# Side chains at the interface of a minibinder and a GNAT acetyltransferase

The target was an acetyltransferase (GNAT) family protein from unclassified Candidatus Bathyarchaeota.

Target sequence: MAIPPLRNGSMQIVKETSGCQTLYRLIDGEVDQPLGRAVISENDGQVRFHTLYVEPGWRGRGYRKALMKAVLREGGDKIISLCTGFGNVPFFERYGFEITEATDTLVFMKRGSLKP

Starting binder: MESIEEEVAELLGDFGDDDNIAFAIEFIARYGSNPKLFRRFISLLSKRQLKTLKKAVREYIRVENSEALRRFLKALD

Backbone model:
């Protein structure tokens, strides 16, 4: 079952799954230019959020939000973990991620971390 | 549709933004045991970027162990 594309003018999000890995790609159908991506994997019912990227010239237009919503539409009922930089923390906190560990450079976060 | 070269180019663009170094580490963790891809990725980094990445990878491993990342560090010695 395909996720309906998110539309923003000529933009859409296209999903590709290979093994345990899923790639969400933001594309422009009129320009044929990749604008961003999100990459996740799933093992044993838990999700790892590997990458969230939007081309620098296209940031500030809600594209990271669109990619995050696409990921959460499918994986939002599962525990999701990630590692990110400190500047990205407010973005992920908006979507329910909480810090679990931090180093000098990195922040590890988890969504759905409630324990039984 | 998109190639590994495109993902590498995107990650290299993000190295100018230190907040995205974690995503480069996640890329290495997925692909770092592939010798050809590993060498290609490293060849695109400046000395400054490589130094920054090595420090962050060491930090990452202290929190979450990864054999791919340990191999990455060992191959750079």
């Amino acid at each position: 079952m395909a996720i309906p594309p998110l539309r923003n003018g000529s933009m859409q999000i296209v999903k590709e799954t290979s093994g345990c890995q899923t790639l969400y790609r933001l594309i422009d159908g009129e320009v044929d230019q990749p604008l961003g991506r999100a990459v996740i994997s799933e093992n044993d019912g838990q999700v790892r959020f590997h990458t969230l990227y939007v081309e620098p010239g296209w940031r500030g237009r809600g594209y990271r939000k669109a990619l995050m919503k696409a990921v959460l539409r499918e994986g939002g009922d599962k525990i999701i973990s990630l590692c990110t930089g400190f500047g990205n923390v407010p973005f992920f906190e908006r979507y329910g991620f909480e810090i679990t560990e931090a180093t000098d450079t990195l922040v590890f976060m988890k969504r759905g971390s409630l324990k039984p | 549709m998109e190639s590994i070269e495109e993902e590498v180019a995107e990650l290299l663009g993000d190295f100018g933004d230190d907040d995205n170094i974690a995503f480069a580490i996640e890329f290495i963790a997925r692909y770092g045991s592939n010798p050809k891809l590993f060498r290609r990725f490293i060849s695109l980094l400046s000395k400054r970027q490589l130094k920054t990445l090595k420090k962050a990878v060491r930090e990452y491993i202290r929190v979450e162990n990864s054999e791919a990342l340990r191999r990455f560090l060992k191959a750079l010695d």

All structures and binding effects described here were predicted by computation, and none was measured in a laboratory.

## Helices 2 and 4 and the target's strands

The first mutant combined p.Glu7Asp, p.Glu59Gly and p.Tyr60Glu. Binder Glu7 only grazed the target, but Glu59 hydrogen-bonded to target Thr103 and Thr105, and Tyr60 bonded to target Arg48 while resting against Cys83, Leu106 and Phe108. The mutant's affinity was estimated to be far below that of its parent, the starting design. No reliable binding mode emerged, perhaps because helix 4 had given up both polar anchors and aromatic bulk.

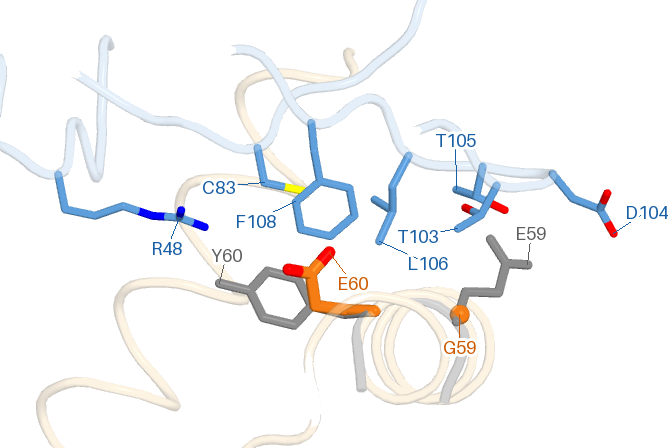
Swaps p.Glu59Gly and p.Tyr60Glu laid onto the parent's pose near target Arg48, Thr103, Thr105 and Phe108, with old side chains gray, new ones orange and target residues blue. Only one of the repeated predictions is pictured each time, with dashes for its possible hydrogen bonds; the text counts only contacts that most of the models share.

Next came p.Glu26Arg, p.Arg30Trp and p.Glu59Tyr. Binder Glu26 formed a salt bridge with target Arg48 and a hydrogen bond with His50, Arg30 bonded to target Gln21, and Glu59 held the two threonines. After these swaps, the binder was predicted to bind far more loosely, and it could not be placed with confidence. Arginine at 26 may have put like charges together at target Arg48.

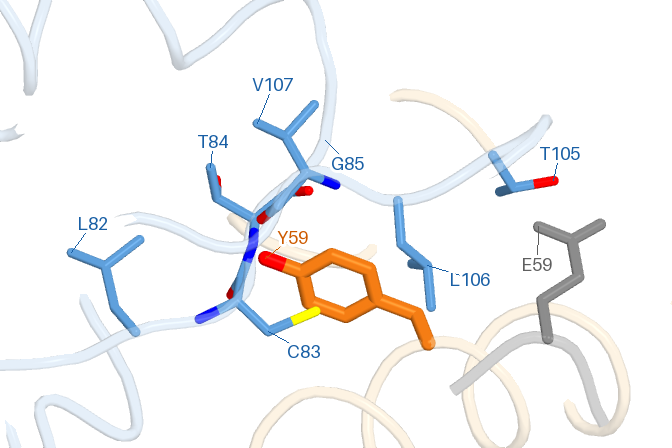
Swap p.Glu59Tyr laid onto the parent's pose near target Cys83, Thr105 and Leu106.

Another mutant carried p.Asp14Leu, p.Arg30His and p.Lys74Arg. Binder Asp14 touched target Tyr53 and paired with Arg59, Arg30 met target Gln21 and His50, and Lys74 had no lasting contact. The swaps appeared to improve predicted binding, and this mutant became the parent. Binder Leu14 lay against target Tyr53, His30 hydrogen-bonded to target His50, and Asp17 took over the bridge to target Arg59. A nonpolar neighbor for the tyrosine or the new histidine bond may have helped, since binder Arg74 still made no steady contact.

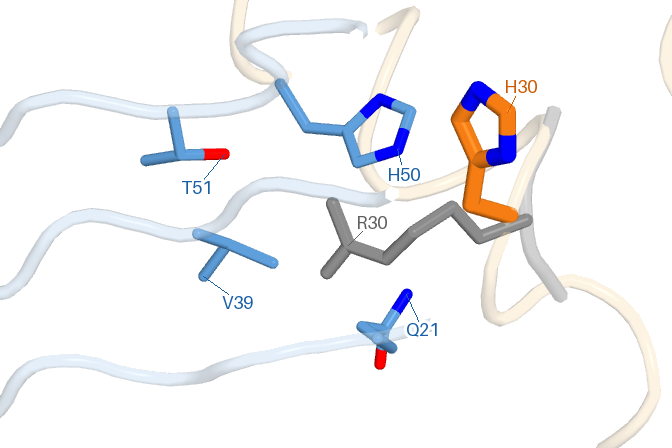
Swap p.Arg30His beside target Gln21 and His50.

## Helix 2, its flanks and the target's Gly85 loop

The swaps p.Ala22Tyr, p.Phe27Asp and p.Lys55Gly followed. Binder Ala22 sat against target Cys83 and Thr84, Phe27 had no steady partner, and Lys55 paired with target Asp104. Affinity was estimated to be far lower than the parent's. Binder Tyr22 reached target Gly85 and Leu106, and Asp27 bonded to target Thr51, but the salt bridge went, as did binder Asp19's hydrogen bonds to target Gly85 and Gly87. The large ring may have pushed the start of helix 2 away from that loop.

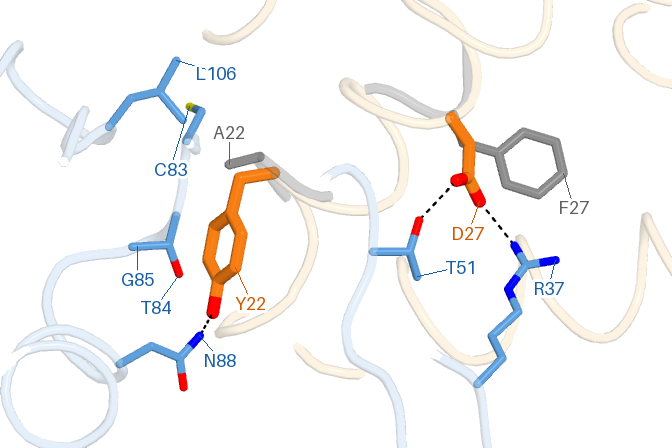
Swaps p.Ala22Tyr and p.Phe27Asp near target Thr51, Thr84, Gly85 and Leu106.

Then p.Asn20Leu, p.Phe23Met and p.Glu59Asn were combined. Binder Asn20 hydrogen-bonded to target Asn88, Phe23 nestled among target His50, Thr51, Leu52, Thr84 and Phe92, and Glu59 held the threonine pair. With these swaps, the binder was expected to bind much more loosely. Its position was left uncertain, and any of the three could have contributed: leucine cannot form side-chain hydrogen bonds, methionine lacks a flat ring, and asparagine is shorter than glutamate.

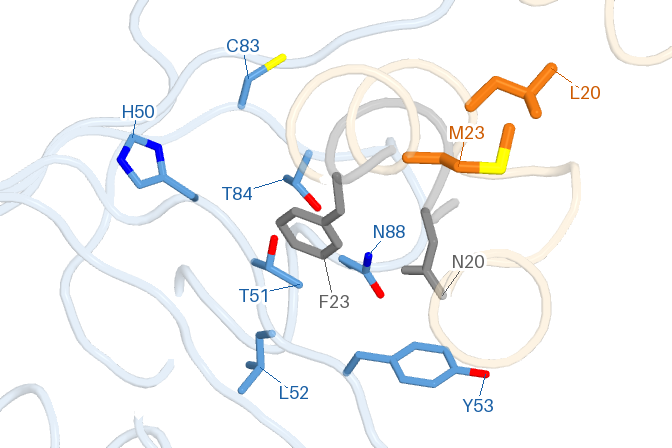
Swaps p.Phe23Met and p.Asn20Leu laid onto the parent's pose near target His50, Leu52, Thr84 and Asn88.

The next mutant carried p.Glu10Ser, p.Ile25Tyr and p.Tyr31Ile. Binder Glu10 paired with target Arg37, while Ile25 and Tyr31 only brushed target Leu106 and Gln21, respectively. The swaps appeared to impair predicted binding severely. None of the new side chains made a firm contact, and the binder shifted, forming backbone bonds to target Cys83 and Thr84 but losing its hold on target Tyr53, Arg59 and Gly85. Serine was perhaps too small to brace helix 1.

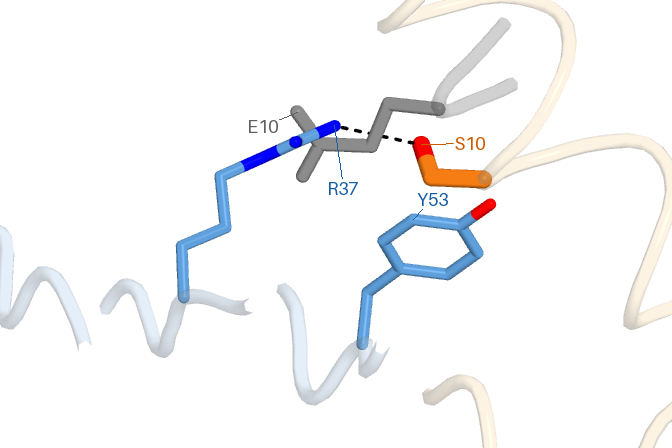
Swap p.Glu10Ser near target Arg37 and Tyr53, with the parent laid onto the mutant's pose.

In another mutant, p.Tyr31Phe joined p.Glu59His and p.Glu64Arg. Binder Tyr31 skimmed target Gln21, Glu59 bonded to the threonines, and Glu64 paired with target Arg48 beside Phe108. Estimated affinity fell far below the parent's. No dependable complex was modelled, possibly because binder Arg64 repelled target Arg48 or histidine could not reproduce the bonds at 59.

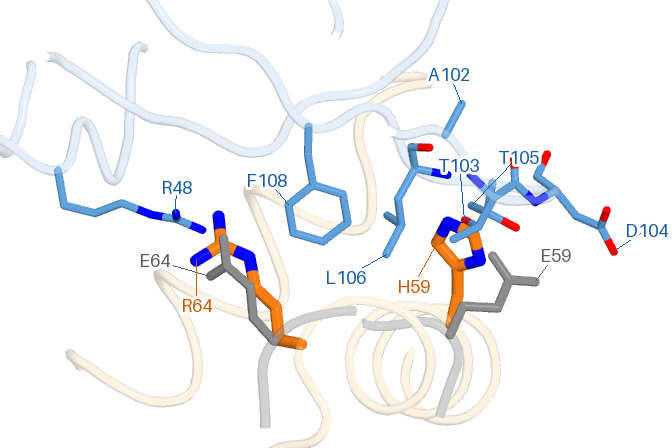
Swaps p.Glu59His and p.Glu64Arg laid onto the parent's pose near target Arg48, Thr103, Thr105 and Phe108.

The pair p.Ala22Trp and p.Glu64Phe replaced the binder's small contact with target Cys83 and Thr84 and one of its salt bridges to target Arg48. Afterwards, the binder was predicted to bind far more loosely. Binder Trp22 kept alanine's neighbors and Phe64 spread over target Arg48, Ser81, Leu82 and Phe108, but binder Asp19 lost its bonds to target Gly85 and Asn88. The added bulk seemed a poor trade for those polar contacts.

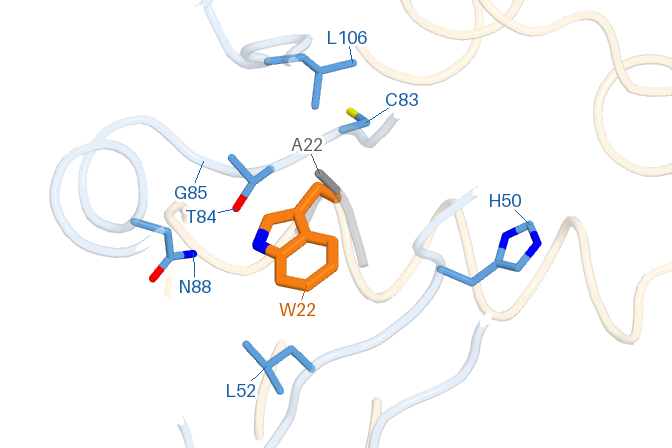
Swap p.Ala22Trp near target Cys83, Thr84, Gly85 and Asn88.

Next were p.Ala22Met, p.Phe23Trp and p.His30Gln. Binder Ala22 and Phe23 both touched target Thr84, Phe23 also reached target Leu52 and Phe92, and His30 bonded to target His50. The swaps appeared to weaken predicted binding. Binder Met22 added target Leu106, Trp23 bonded to the target Leu52 backbone but left Thr84, and Gln30 bonded to target Gln21 instead of His50. The larger residues may have fitted less well, though the contacts gave no clear explanation.

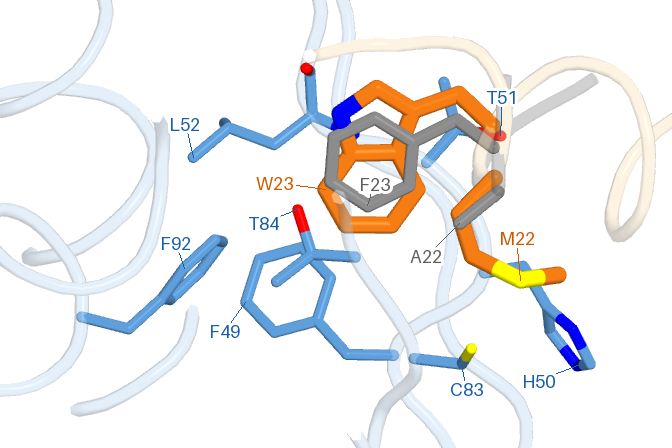
Swaps p.Phe23Trp and p.Ala22Met among target Leu52, Cys83, Thr84 and Phe92.

A further mutant combined p.Asn20Glu, p.Phe23Tyr and p.Glu26Ser. Binder Asn20 bonded to target Asn88, Phe23 lay between target His50 and Phe92, and Glu26 engaged target Arg48 and His50. Affinity was estimated to be lower than the parent's. Binder Glu20 lost the hydrogen bond, Tyr23 bonded to target Thr84 but left His50 and Phe92, and Ser26 kept only target His50. The missing salt bridge and poorer ring packing were both plausible costs.

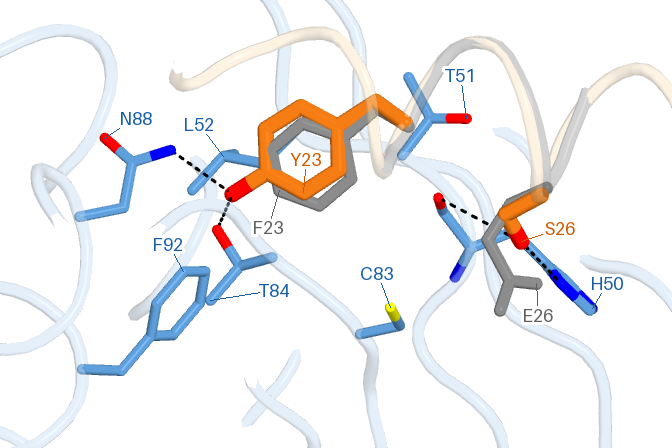
Swaps p.Phe23Tyr and p.Glu26Ser near target His50, Thr84 and Phe92.

## Helices 1, 2 and 4 along the binding face

The swaps p.Glu10Leu, p.Lys55Leu and p.Glu59Gln each removed a charge. Binder Glu10 paired with target Arg37, Lys55 paired with target Asp104, and Glu59 bonded to the threonines close to that same aspartate. The binder was predicted to bind about as before, and the parent was kept. Binder Leu10 covered target Arg37 and Tyr53, Glu7 took over the bridge to target Arg37, and Leu55 lost contact. Binder Gln59 preserved the threonine bonds, suggesting that reach and hydrogen bonding mattered more there than charge.

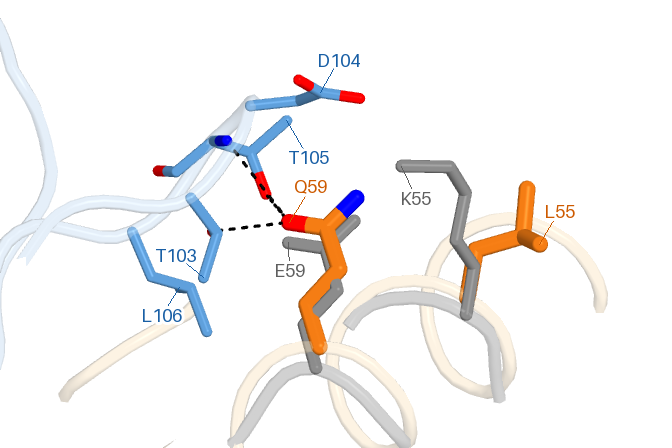
Swaps p.Glu59Gln and p.Lys55Leu near target Thr103, Asp104 and Thr105.

Then came p.Ala22Ile, p.Phe27Asp and p.Val63Asn. Binder Ala22 adjoined target Cys83 and Thr84, Phe27 lacked a steady partner, and Val63 rested on target Glu101 and Phe108. The swaps appeared to impair predicted binding greatly. No trustworthy placement was found. Crowding at 22, or polar groups replacing nonpolar ones at 27 and 63, could have been responsible.

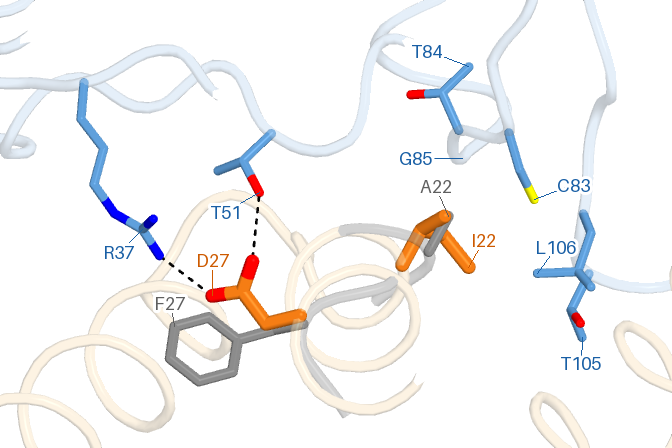
Swaps p.Ala22Ile and p.Phe27Asp laid onto the parent's pose near target Thr51, Cys83 and Thr84.

The next mutant paired p.Glu10His with p.Ala22Pro, at the binder's salt bridge to target Arg37 and its contact with target Cys83 and Thr84. Its affinity was estimated to be higher than the parent's, and it became the new parent. Binder His10 lay against target Arg37 and Tyr53, Glu7 bridged to target Arg37, and Pro22 added target Leu106, although binder Asp17 lost its salt bridge. Proline is compact and often tolerated near a helix's start, so it may have added contact without crowding, but its share could not be separated from histidine's.

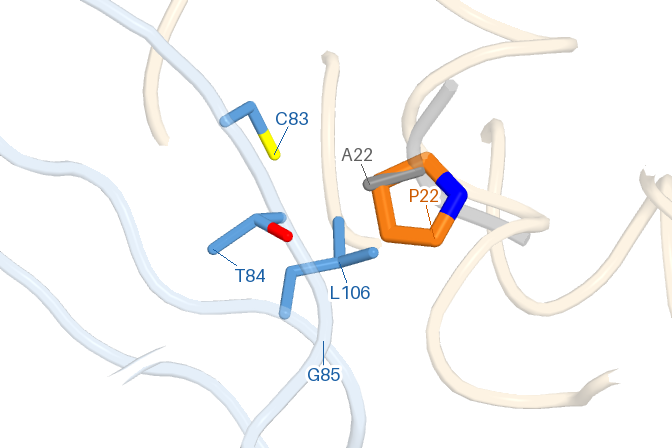
Swap p.Ala22Pro against target Cys83, Thr84 and Leu106.

Both p.Glu2Asp and p.Val63Asp introduced aspartate. Binder Glu2 touched target Leu23 and paired with Arg25, while Val63 met target Glu101 and Phe108. After these swaps, the binder was expected to bind more loosely. Binder Asp2 made no lasting contact, probably for lack of reach, and Asp63 placed a likely repulsive charge beside target Glu101.

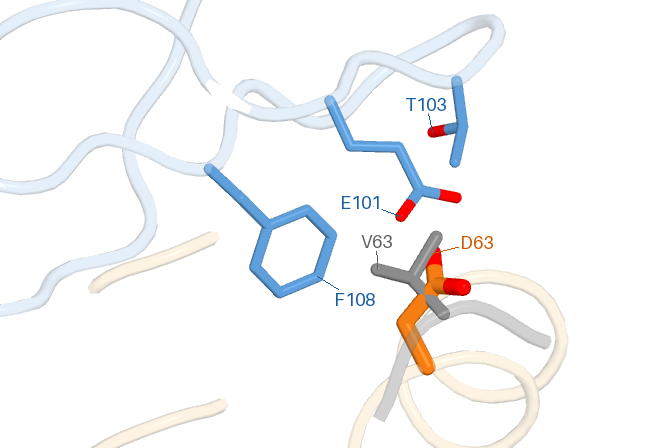
Swap p.Val63Asp beside target Glu101 and Phe108.

Two nonpolar swaps, p.Pro22Val and p.Val63Ile, came next. Binder Pro22 touched target Cys83, Thr84 and Leu106, and Val63 touched target Glu101 and Phe108. The pair appeared to impair predicted binding sharply. Both new residues kept those neighbors, and binder Ile63 added target Thr103, but binder Asp19 lost a bond to the target Phe86 backbone and binder Met1 lost its contacts. Branching at 22 may have unsettled the helix start, though these changes hardly explained so large a drop.

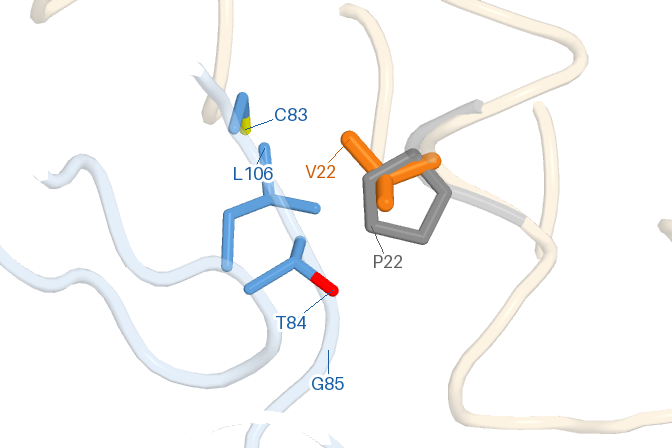
Swap p.Pro22Val near target Cys83, Thr84 and Leu106.

## The binder's N-terminus and the edges of helix 2

Another mutant carried p.Glu2Tyr, p.Gly13Ala and p.Phe27His. Binder Glu2 engaged target Leu23 and Arg25, Gly13 grazed target Tyr53, and Phe27 had no stable contact. Estimated affinity exceeded the parent's, so all three swaps were carried forward. Binder Tyr2 spread across target Leu23, Arg25 and Arg37 and hydrogen-bonded to Arg25, while Ala13 and His27 only brushed the target. Aromatic rings suit arginine's flat face, making tyrosine a plausible contributor, though alanine may also have steadied helix 1.

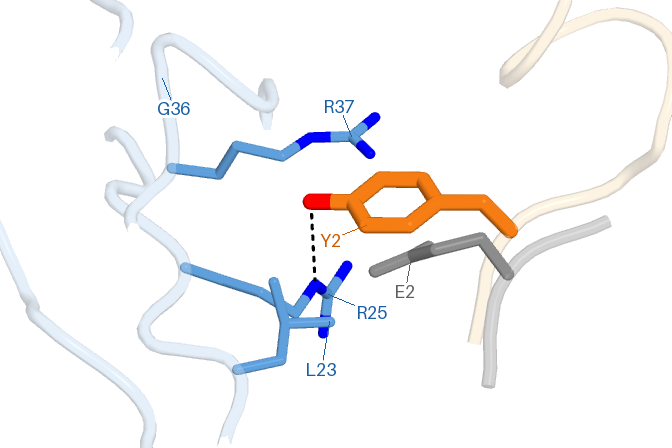
Swap p.Glu2Tyr against target Leu23, Arg25 and Arg37.

The swaps p.Asp17Glu and p.Asn20Asp followed. Binder Asp17 just reached target Arg59, and Asn20 hydrogen-bonded to target Asn88. The binder was predicted to bind much as before, so the parent stayed. Binder Glu17 formed a salt bridge with target Arg59, and Asp20 kept the bond to target Asn88. The bridge may have added little because water competes for exposed charges.

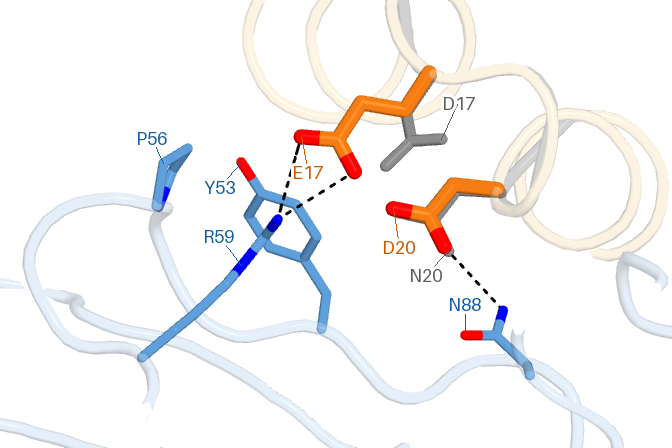
Swaps p.Asn20Asp and p.Asp17Glu near target Asn88 and Arg59.

The reversal p.Tyr2Glu was combined with p.Phe23Gln and p.Tyr31Ser. Binder Tyr2 covered target Leu23, Arg25 and Arg37, Phe23 met target His50, Thr51, Thr84 and Phe92, and Tyr31 now bonded to target Gln21. The swaps appeared to weaken predicted binding. Binder Glu2 paired with both arginines, but Gln23 retained only target Thr51 while bonding to the Leu52 backbone, and Ser31 scarcely reached target Gln21. Binder Glu26 also lost its bond to target His50. The new polar contacts apparently did not make up for the lost rings.

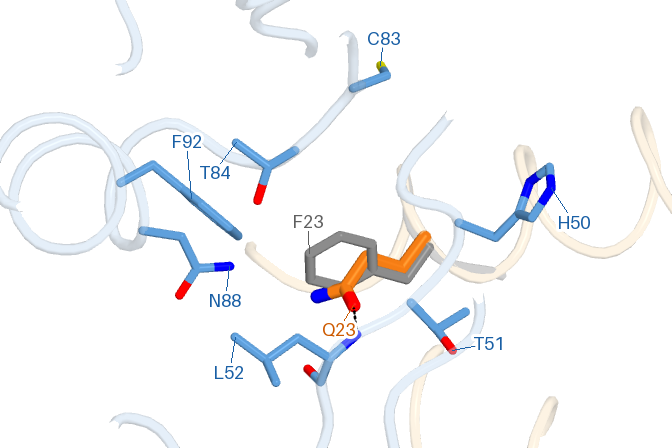
Swap p.Phe23Gln among target Thr51, Leu52, Thr84 and Phe92.

## The interface as a whole

The best design carried p.Glu2Tyr, p.Glu10His, p.Gly13Ala, p.Asp14Leu, p.Ala22Pro, p.Phe27His, p.Arg30His and p.Lys74Arg. It was predicted to bind far better than the starting design, with a confidently modelled interface.

Its sequence: MYSIEEEVAHLLALFGDDDNIPFAIEHIAHYGSNPKLFRRFISLLSKRQLKTLKKAVREYIRVENSEALRRFLRALD

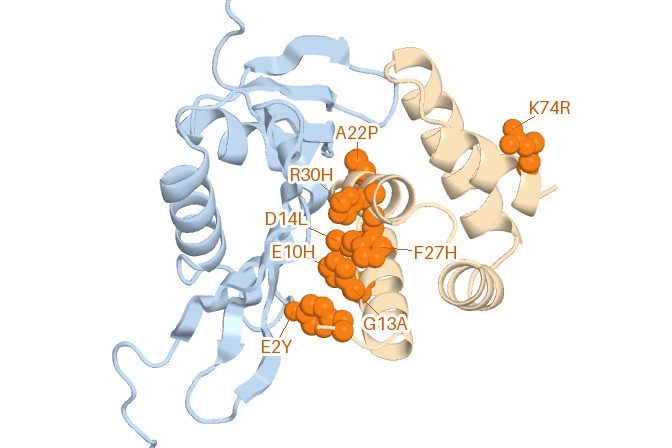
The whole final complex, with the target pale blue, the binder pale orange and side chains that differ from the start as orange spheres.

Because swaps always came in groups, the preferences at single positions remained inferences. On binder helix 2, the predictions favored Asp19 bonded to the target's Gly85 to Asn88 stretch, asparagine or aspartate at 20, compact proline at 22 and phenylalanine at 23. They also favored Glu26 facing target Arg48, with His30 and Tyr31 at the patch formed by target Gln21 and His50.

In and just after binder helix 4, they favored glutamate or glutamine at 59 for target Thr103 and Thr105, Tyr60 and Val63 against target Phe108, and Glu64 as another partner for target Arg48. Toward the binder's N-terminus, they favored Tyr2, His10 and Leu14 covering target Leu23, Arg25, Arg37 and Tyr53, with binder Glu7 supplying a salt bridge.

The predictions disfavored mutants with bulky or branched residues at binder position 22, any tested replacement of binder Phe23, aspartate at binder position 27, positive charge facing target Arg48, or negative charge beside target Glu101. Extra contacts generally brought no predicted benefit when binder Asp19 lost its grip on the target's loop.